# Shaping a nanobody against a Streptomyces carrier domain

The surface this nanobody covers on its target, a carrier domain-containing protein from Streptomyces, is built from helices and their connecting loops. It combines exposed hydrophobic side chains with polar and charged ones. All structures and binding effects described here are inferred by computation, and none has been observed experimentally.

Target sequence: MADNSVPQTFEELRAAVAGRVGLSPAEIGKEDSLFEVGLDSVTAQSLIGSWRRAGLDRPTHEFLDSPTLGGWWRLLAKG

Starting nanobody: QVQLQESGGGLVQAGGSLRLSCTTSGLISRILLMSWFRQAPGEEREFVGAIDLVTGLLDYADSVKGRFTISRDNAKNTFYLQMNSLKTEDTAVYYCAALVEVRTRRYRLEYYWGQGTQVTVSS

Folding the sequences together gives this model.
């Protein structure tokens, strides 16, 4: 149910996070703090965990250290 | 808050093994991630590995993968870093660090750090 594939675009990432916090994607800016828009730490770790089970090869702490859509997209995009 | 104390450092020959301990106390139920970092003289602090306490997932830096293992003993509130096949390049001060949820004025995550333990690997 929360077991989603790794987002392949920024908009897929935005939609995945928006769904977890009950907002529309347009309500979350690229550099907004995800924790301040309502994404709690347990939900964040579970979402990252689901991506890792689906094949993501990035350590969890990198996401938690940069908790914005921009930061997470840089980690999810190769490069 | 959360208090961390590392122990187990020392001098070891290359190829040898050493186990570090990180004992936690205080508001430990708020720890989300337990990590090990290291810092050699004149270098920036380097990630070594972590255990995600929500998911159980483990992460290791490429430089230590296959040689180092993180584990925990919940009864003792202690996390371990087992270091095998040590190289002179592993010489550093090792720190454990707890990532903790803080809800004072705004929701944020903060790292709490131990004081470090020296590991010296001689050739």
């Amino acid at each position: 149910m929360a077991d989603n594939s790794v987002p392949q675009t920024f908009e897929e990432l935005r939609a995945a996070v928006a769904g977890r916090v009950g907002l529309s994607p347009a309500e979350i800016g690229k550099e907004d703090s995800l924790f301040e828009v309502g994404l709690d730490s347990v939900t964040a770790q579970s979402l990252i965990g689901s991506w890792r089970r689906a094949g993501l090869d990035r350590p969890t702490h990198e996401f938690l250290d940069s908790p914005t859509l921009g930061g997470w997209w840089r980690l999810l995009a190769k490069g | 808050q959360v208090q961390l104390q590392e122990s187990g450092g020392g001098l070891v020959q290359a190829g040898g093994s050493l186990r570090l301990s990180c004992t936690t106390s205080g508001l430990i139920s708020r720890i989300l991630l337990m990590s090990w970092f290291r810092q050699a003289p004149g270098e920036e602090r380097e990630f070594v590995g972590a255990i995600d306490l929500v998911t159980g997932l483990l992460d290791y830096a490429d430089s230590v993968k296959g040689r180092f293992t993180i584990s925990r003993d919940n009864a003792k509130n202690t996390f371990y870093l087992q270091m095998n096949s040590l190289k002179t390049e592993d010489t550093a001060v090792y720190y454990c660090a707890a990532l903790v949820e803080v809800r004072t004025r705004r929701y944020r995550l903060e790292y709490y750090w131990g004081q470090g333990t020296q590991v010296t690997v001689s050739s």

Residues are numbered sequentially along each chain, without an antibody numbering scheme. The binder's CDR1 and CDR2 loops meet target S41, V42 and Q45, and CDR2 continues toward target R52. CDR3 spans target F35, S41, L64 and D65. Every substitution is in the binder, and each variant is made from and compared with the running best, initially the starting nanobody.

## The R52 edge and the F35–L64 patch of the target

The D59→S variant probably binds the target about equally well. Binder D59, in CDR2, forms a salt bridge with target R52, packs against target P59 and hydrogen-bonds to the backbone of target T60. Serine keeps the packing and hydrogen-bonds to R52, but gives up the charge pairing and the backbone bond. New contacts, including a salt bridge from binder K65 to target D57, may compensate. The running best is unchanged.

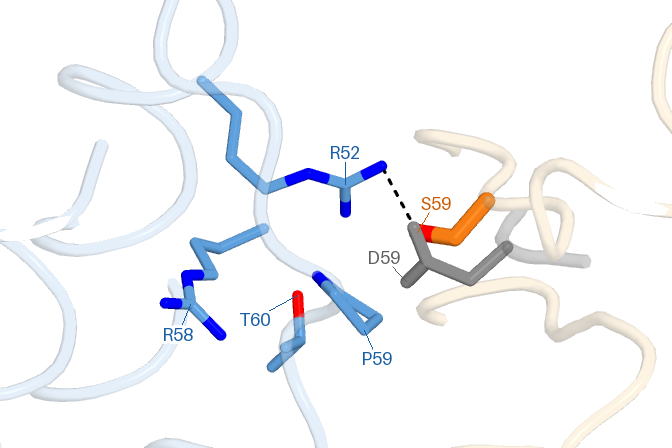
D59→S beside target R52, P59 and T60, with the old side chain gray, the new one orange and target residues blue. Dashes in these pictures mark polar contacts in a single prediction; the text goes by what most predictions agree on, which may be fewer bonds.

With T55→L and Y107→H together, predicted binding suffers. Binder position 55, in CDR2, only grazes the target with either side chain. In CDR3, binder Y107 rests against target F35 and D40 and hydrogen-bonds to target S41. Histidine retains only F35, packing against it and bonding to its backbone. Neither substitution can be blamed separately, and the pair is dropped.

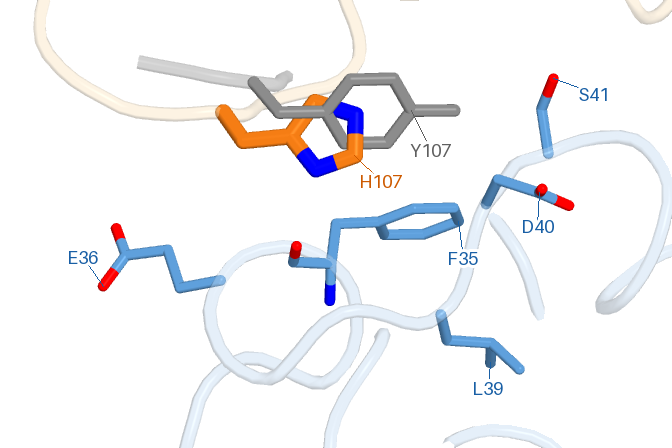
Y107→H near target F35, D40 and S41.

For the L99→D variant, binding probably deteriorates sharply. Binder L99, in CDR3, lies against target L64, and with aspartate no reliable complex is predicted. A carboxylate gives up favorable contact with water when buried, and a leucine neighbor offers nothing in return, which plausibly explains the loss. L99 stays.

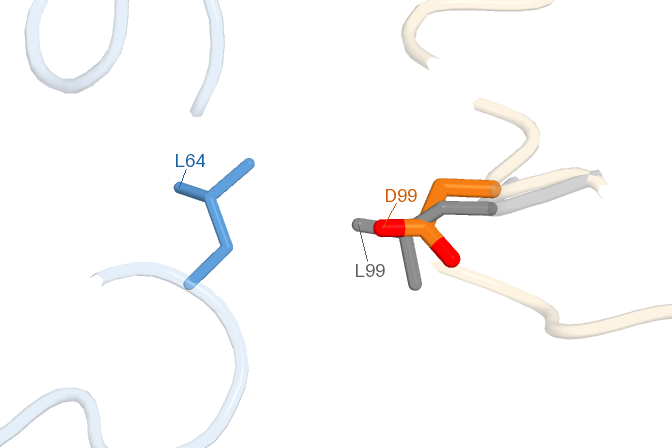
L99→D beside target L64, with the variant overlaid on the earlier pose.

The Y107→L variant is predicted to bind about as well as the running best. Leucine still packs against target F35 but loses the tyrosine's contacts with target D40 and S41. The tyrosine's hydrogen bonds therefore appear dispensable, although leucine brings no advantage and is not adopted.

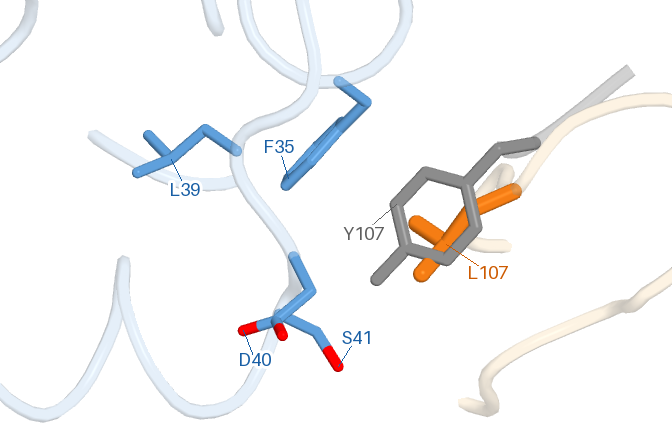
Y107→L near target F35, D40 and S41.

When Y107→V is combined with L109→D, predicted binding suffers severely, and no dependable pose emerges. Binder L109 ordinarily nestles between target F35 and L64, so aspartate would put a charge on a hydrophobic patch. Valine may also cover F35 less well than tyrosine. Their separate effects are unknown, and both are discarded.

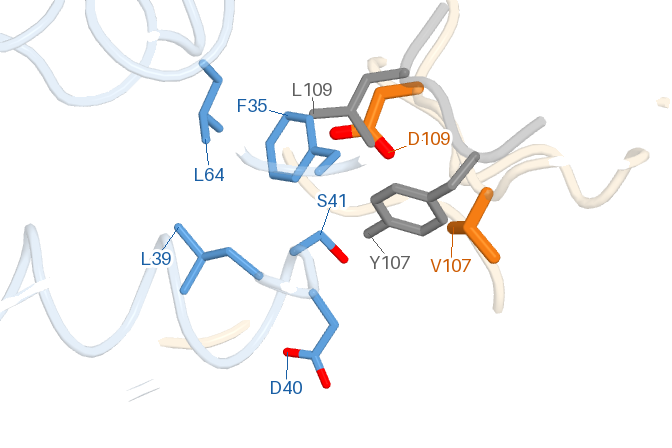
L109→D and Y107→V near target F35, S41 and L64, overlaid on the earlier pose.

For the Y107→P variant, binding probably improves. Proline gives up the contacts with target D40 and S41, keeps target F35 and adds packing against target E36. Its compact ring also restricts the backbone, which may help hold CDR3 in a suitable shape. This variant becomes the running best.

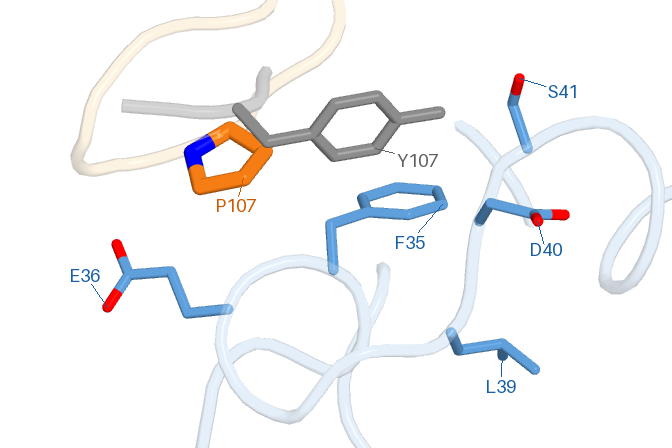
Y107→P near target F35, E36, D40 and S41.

The D59→Q variant probably binds much worse. Glutamine hydrogen-bonds to target R52 and D57 and packs against target R52 and P59, but lacks the aspartate's salt bridge and its bond to the target T60 backbone. Serine lost these too without a predicted penalty, so their absence is an incomplete explanation. One difference is that binder D62 now approaches target D57, a potentially repulsive pairing, whereas the serine variant gained a salt bridge to that residue. D59 remains.

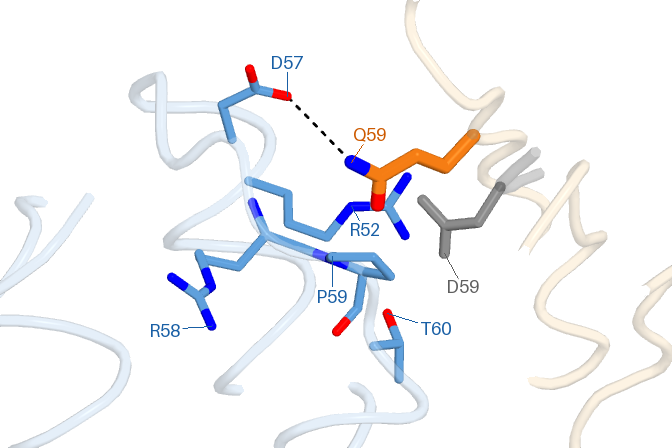
D59→Q among target R52, D57, P59 and T60.

With D52→K and Y111→Q, modelled binding suffers heavily, and the complex cannot be placed reliably. Binder D52, in CDR2, normally hydrogen-bonds to target Q45, while binder Y111, in CDR3, packs against and hydrogen-bonds to target D65. Lysine reverses a charge not far from target R52, and glutamine removes an aromatic face. Either could be responsible, and neither is kept.

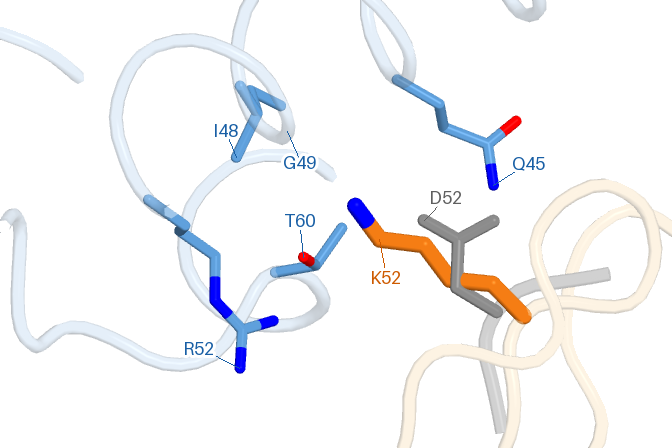
D52→K near target Q45, G49 and R52, overlaid on the earlier pose.

For the L109→Y variant, binding probably deteriorates greatly. The leucine's contacts with target F35 and L64 give way to an uncertain pose. Tyrosine can pack on hydrophobic surfaces, but its rigid ring and polar hydroxyl may fit this space poorly. L109 is retained.

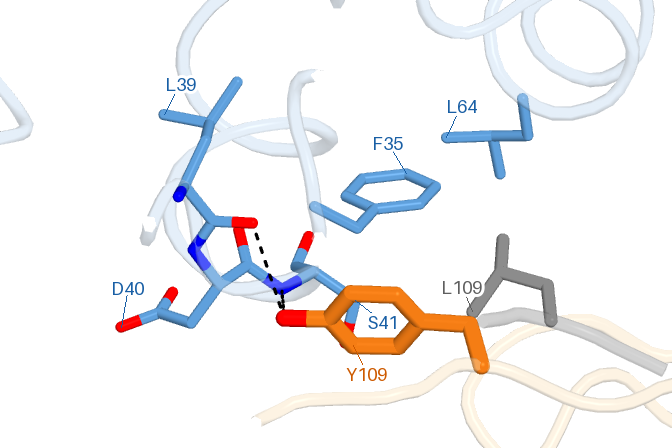
L109→Y near target F35, D40, S41 and L64.

## Around target S41, V42 and Q45

The L32→Y variant probably binds the target better. Binder L32, in CDR1, packs against target S41 and makes a backbone hydrogen bond to target Q45. Tyrosine preserves these contacts and reaches target V42 as well, while binder E101 gains a hydrogen bond to the S41 backbone. Broader coverage of this helix is a reasonable explanation. The running best now carries Y32 and P107.

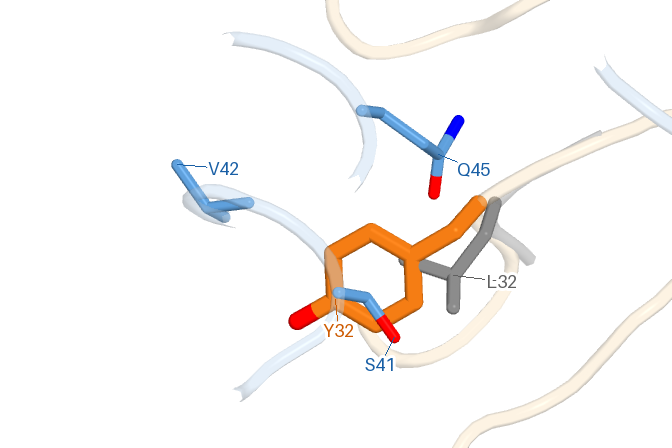
L32→Y beside target S41, V42 and Q45.

With Y32→H and R108→G, predicted binding suffers. Histidine packs against and hydrogen-bonds to target S41 and keeps the backbone bond to target Q45, but no longer reaches target V42. Binder E101 also loses its bond to the S41 backbone. Binder position 108 merely brushes target F35 before and after, though glycine could loosen CDR3. The cause is unresolved, and the pair is set aside.

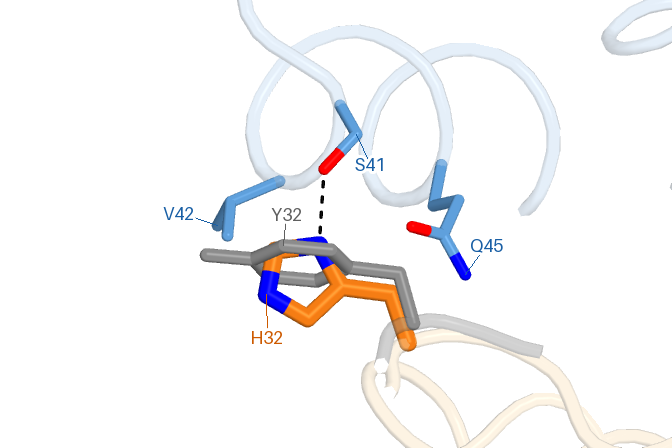
Y32→H beside target S41, V42 and Q45.

For the variant carrying E101→L and R106→P, binding probably deteriorates steeply, with no trustworthy pose. In CDR3, binder E101 hydrogen-bonds to the side chain and backbone of target S41, which a leucine side chain cannot do. Binder R106 rests against target E36, and proline would remove its long, charged arm while constraining the loop. Either change could matter, and both are rejected.

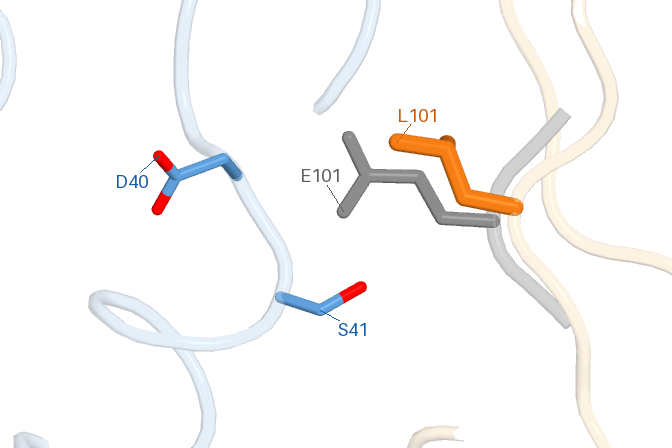
E101→L near target D40 and S41, overlaid on the earlier pose.

The P107→F variant is expected to bind far worse. Phenylalanine still meets target F35 but exchanges target E36 for D40, and binder E101 loses its bond to the target S41 backbone. Losing proline's restraint may contribute, but these modest contact changes do not fully explain so large a drop. P107 stays in the running best.

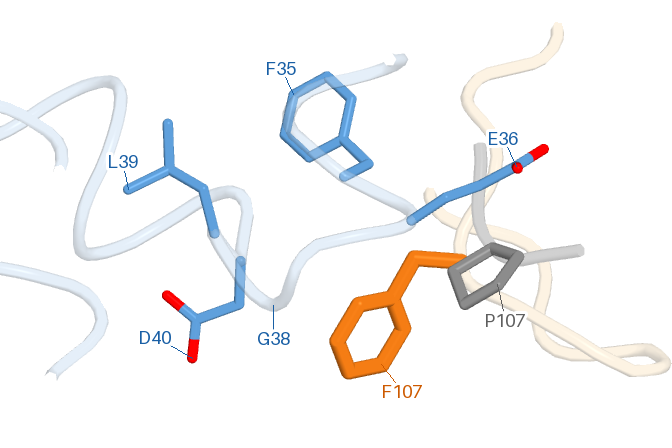
P107→F near target F35, E36 and D40.

With V54→I and T55→D, predicted binding suffers badly, and the pose becomes unreliable. Binder V54, in CDR2, sits against target V42 and Q45, where a larger side chain may be crowded. Binder T55 skims target Q45, S46 and G49, none of which offers aspartate a countercharge. The two effects cannot be separated, and neither substitution goes forward.

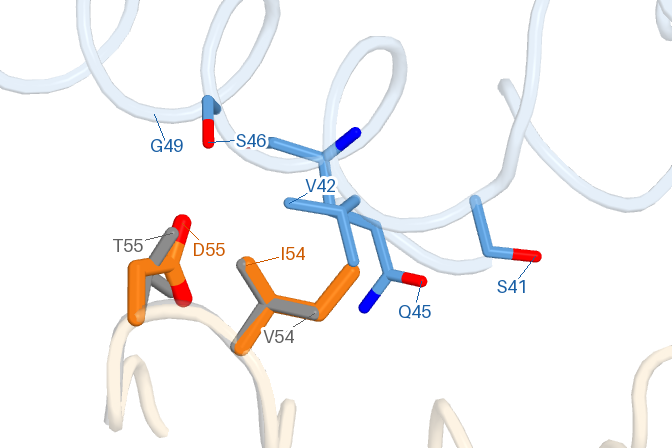
V54→I and T55→D along target V42, Q45, S46 and G49, overlaid on the earlier pose.

For the variant with Y32→I and P107→H, binding probably improves. Isoleucine trades packing on target V42 for packing on target Q45, keeping the contact with target S41 and the backbone bond to Q45. Histidine leaves target E36, packs against target F35 and D40, and hydrogen-bonds to the F35 backbone. Binder E101 now also packs against S41.

Neither substitution can take the credit alone. H107 appeared earlier in a variant predicted to bind worse, but there it accompanied L32 and L55 and lacked the D40 contact, so its value may depend on its surroundings. The running best now carries I32 and H107.

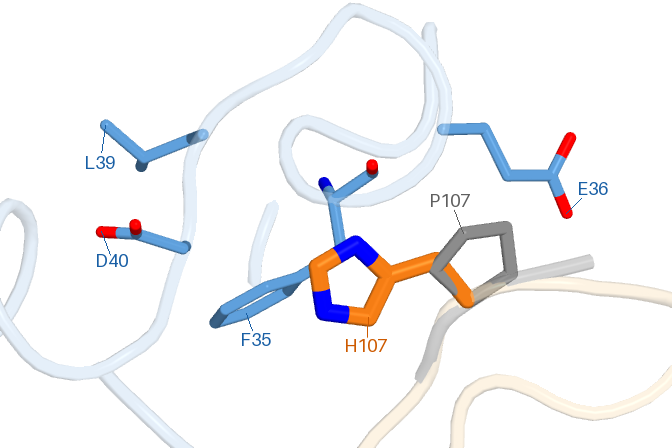
P107→H near target F35, E36 and D40.

The I32→Q variant probably binds much more weakly. Isoleucine packs against target S41 and Q45, whereas glutamine yields no convincing pose. Although these target residues are polar, the position seems to prefer a largely nonpolar side chain, consistent with the leucine, tyrosine and histidine variants. I32 is kept.

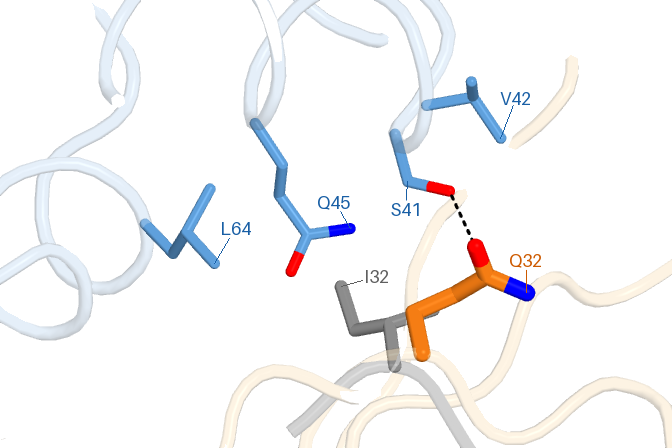
I32→Q near target S41, V42, Q45 and L64.

## The flanks at target R52 and D65

With L57→Y and Y111→N, predicted binding suffers greatly, and no reliable complex forms in the model. Binder L57, in CDR2, lies against target R52, where tyrosine may be too bulky. Asparagine is much shorter than binder Y111 and may fail to reach target D65. Both variants that replace Y111 fare poorly, but each includes another substitution, so its importance is only suggested. The pair is discarded.

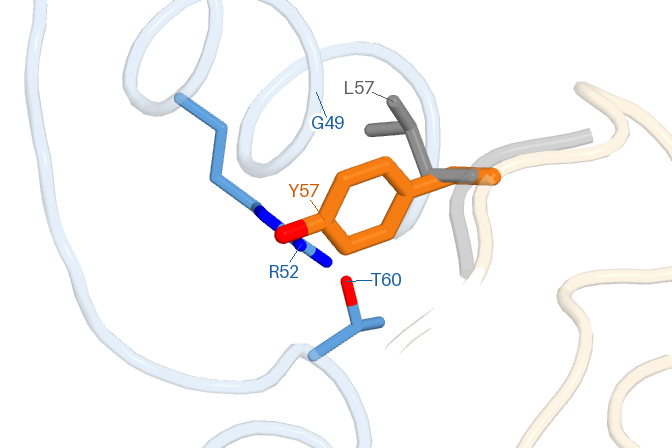
L57→Y near target G49, R52 and T60, overlaid on the earlier pose.

For the L58→I variant, binding probably persists unchanged. Binder L58, in CDR2, hydrogen-bonds to target R52 through its backbone, while isoleucine leaves only a glancing contact. The side chain appears to contribute little directly, and the lost bond has no evident cost. L58 remains.

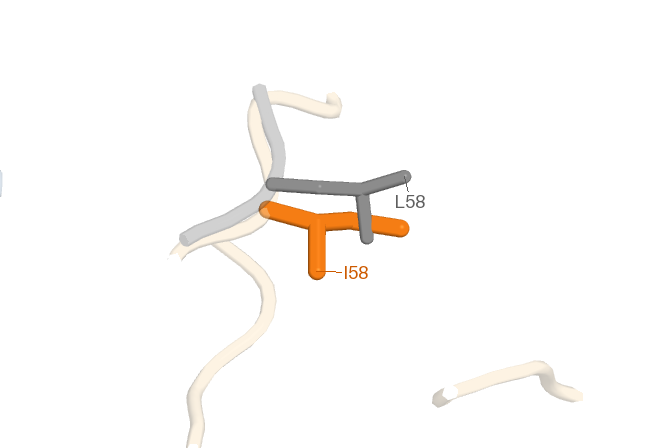
L58→I, with no target residue close enough to be drawn.

## The resulting interface

The overall best design differs from the start by L32→I and Y107→H. It has a confidently modelled interface and is predicted to bind far better than the starting nanobody.

Final nanobody: QVQLQESGGGLVQAGGSLRLSCTTSGLISRIILMSWFRQAPGEEREFVGAIDLVTGLLDYADSVKGRFTISRDNAKNTFYLQMNSLKTEDTAVYYCAALVEVRTRRHRLEYYWGQGTQVTVSS

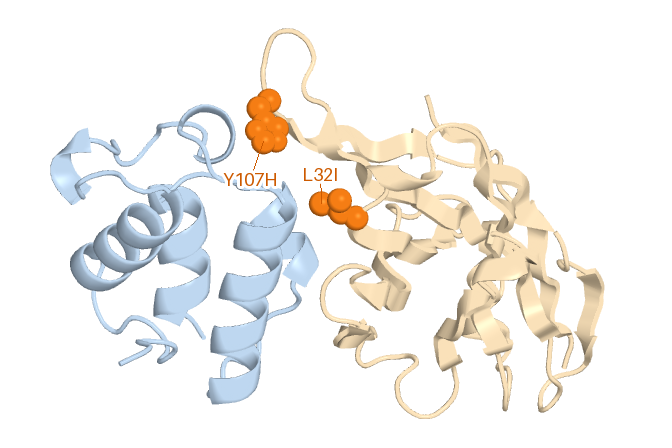
The whole final complex, with the target pale blue, the binder pale orange and side chains that differ from the start as orange spheres.

The predictions favor leucines at binder positions 99 and 109, covering the target's F35–L64 patch. Aspartate at 99 and tyrosine at 109 are both best avoided. Against target S41 and Q45, they favor a largely nonpolar residue at binder position 32, such as isoleucine or tyrosine, and disfavor glutamine. Binder position 107 contacts target F35 in every well-defined pose, but that contact alone does not ensure a good result. Proline is favored over tyrosine, histidine is favored in combination with I32, and phenylalanine fares far worse than proline.

Around this core, the favored design pairs binder D52 with target Q45, E101 with target S41, R106 with target E36 and Y111 with target D65, while binder V54 and L57 supply aliphatic packing. These residues are worth preserving, though they were changed only in pairs. Facing target R52, binder position 59 is predicted to accept a short aspartate or serine but not the longer glutamine, and bringing a negative charge close to target D57 appears unwise.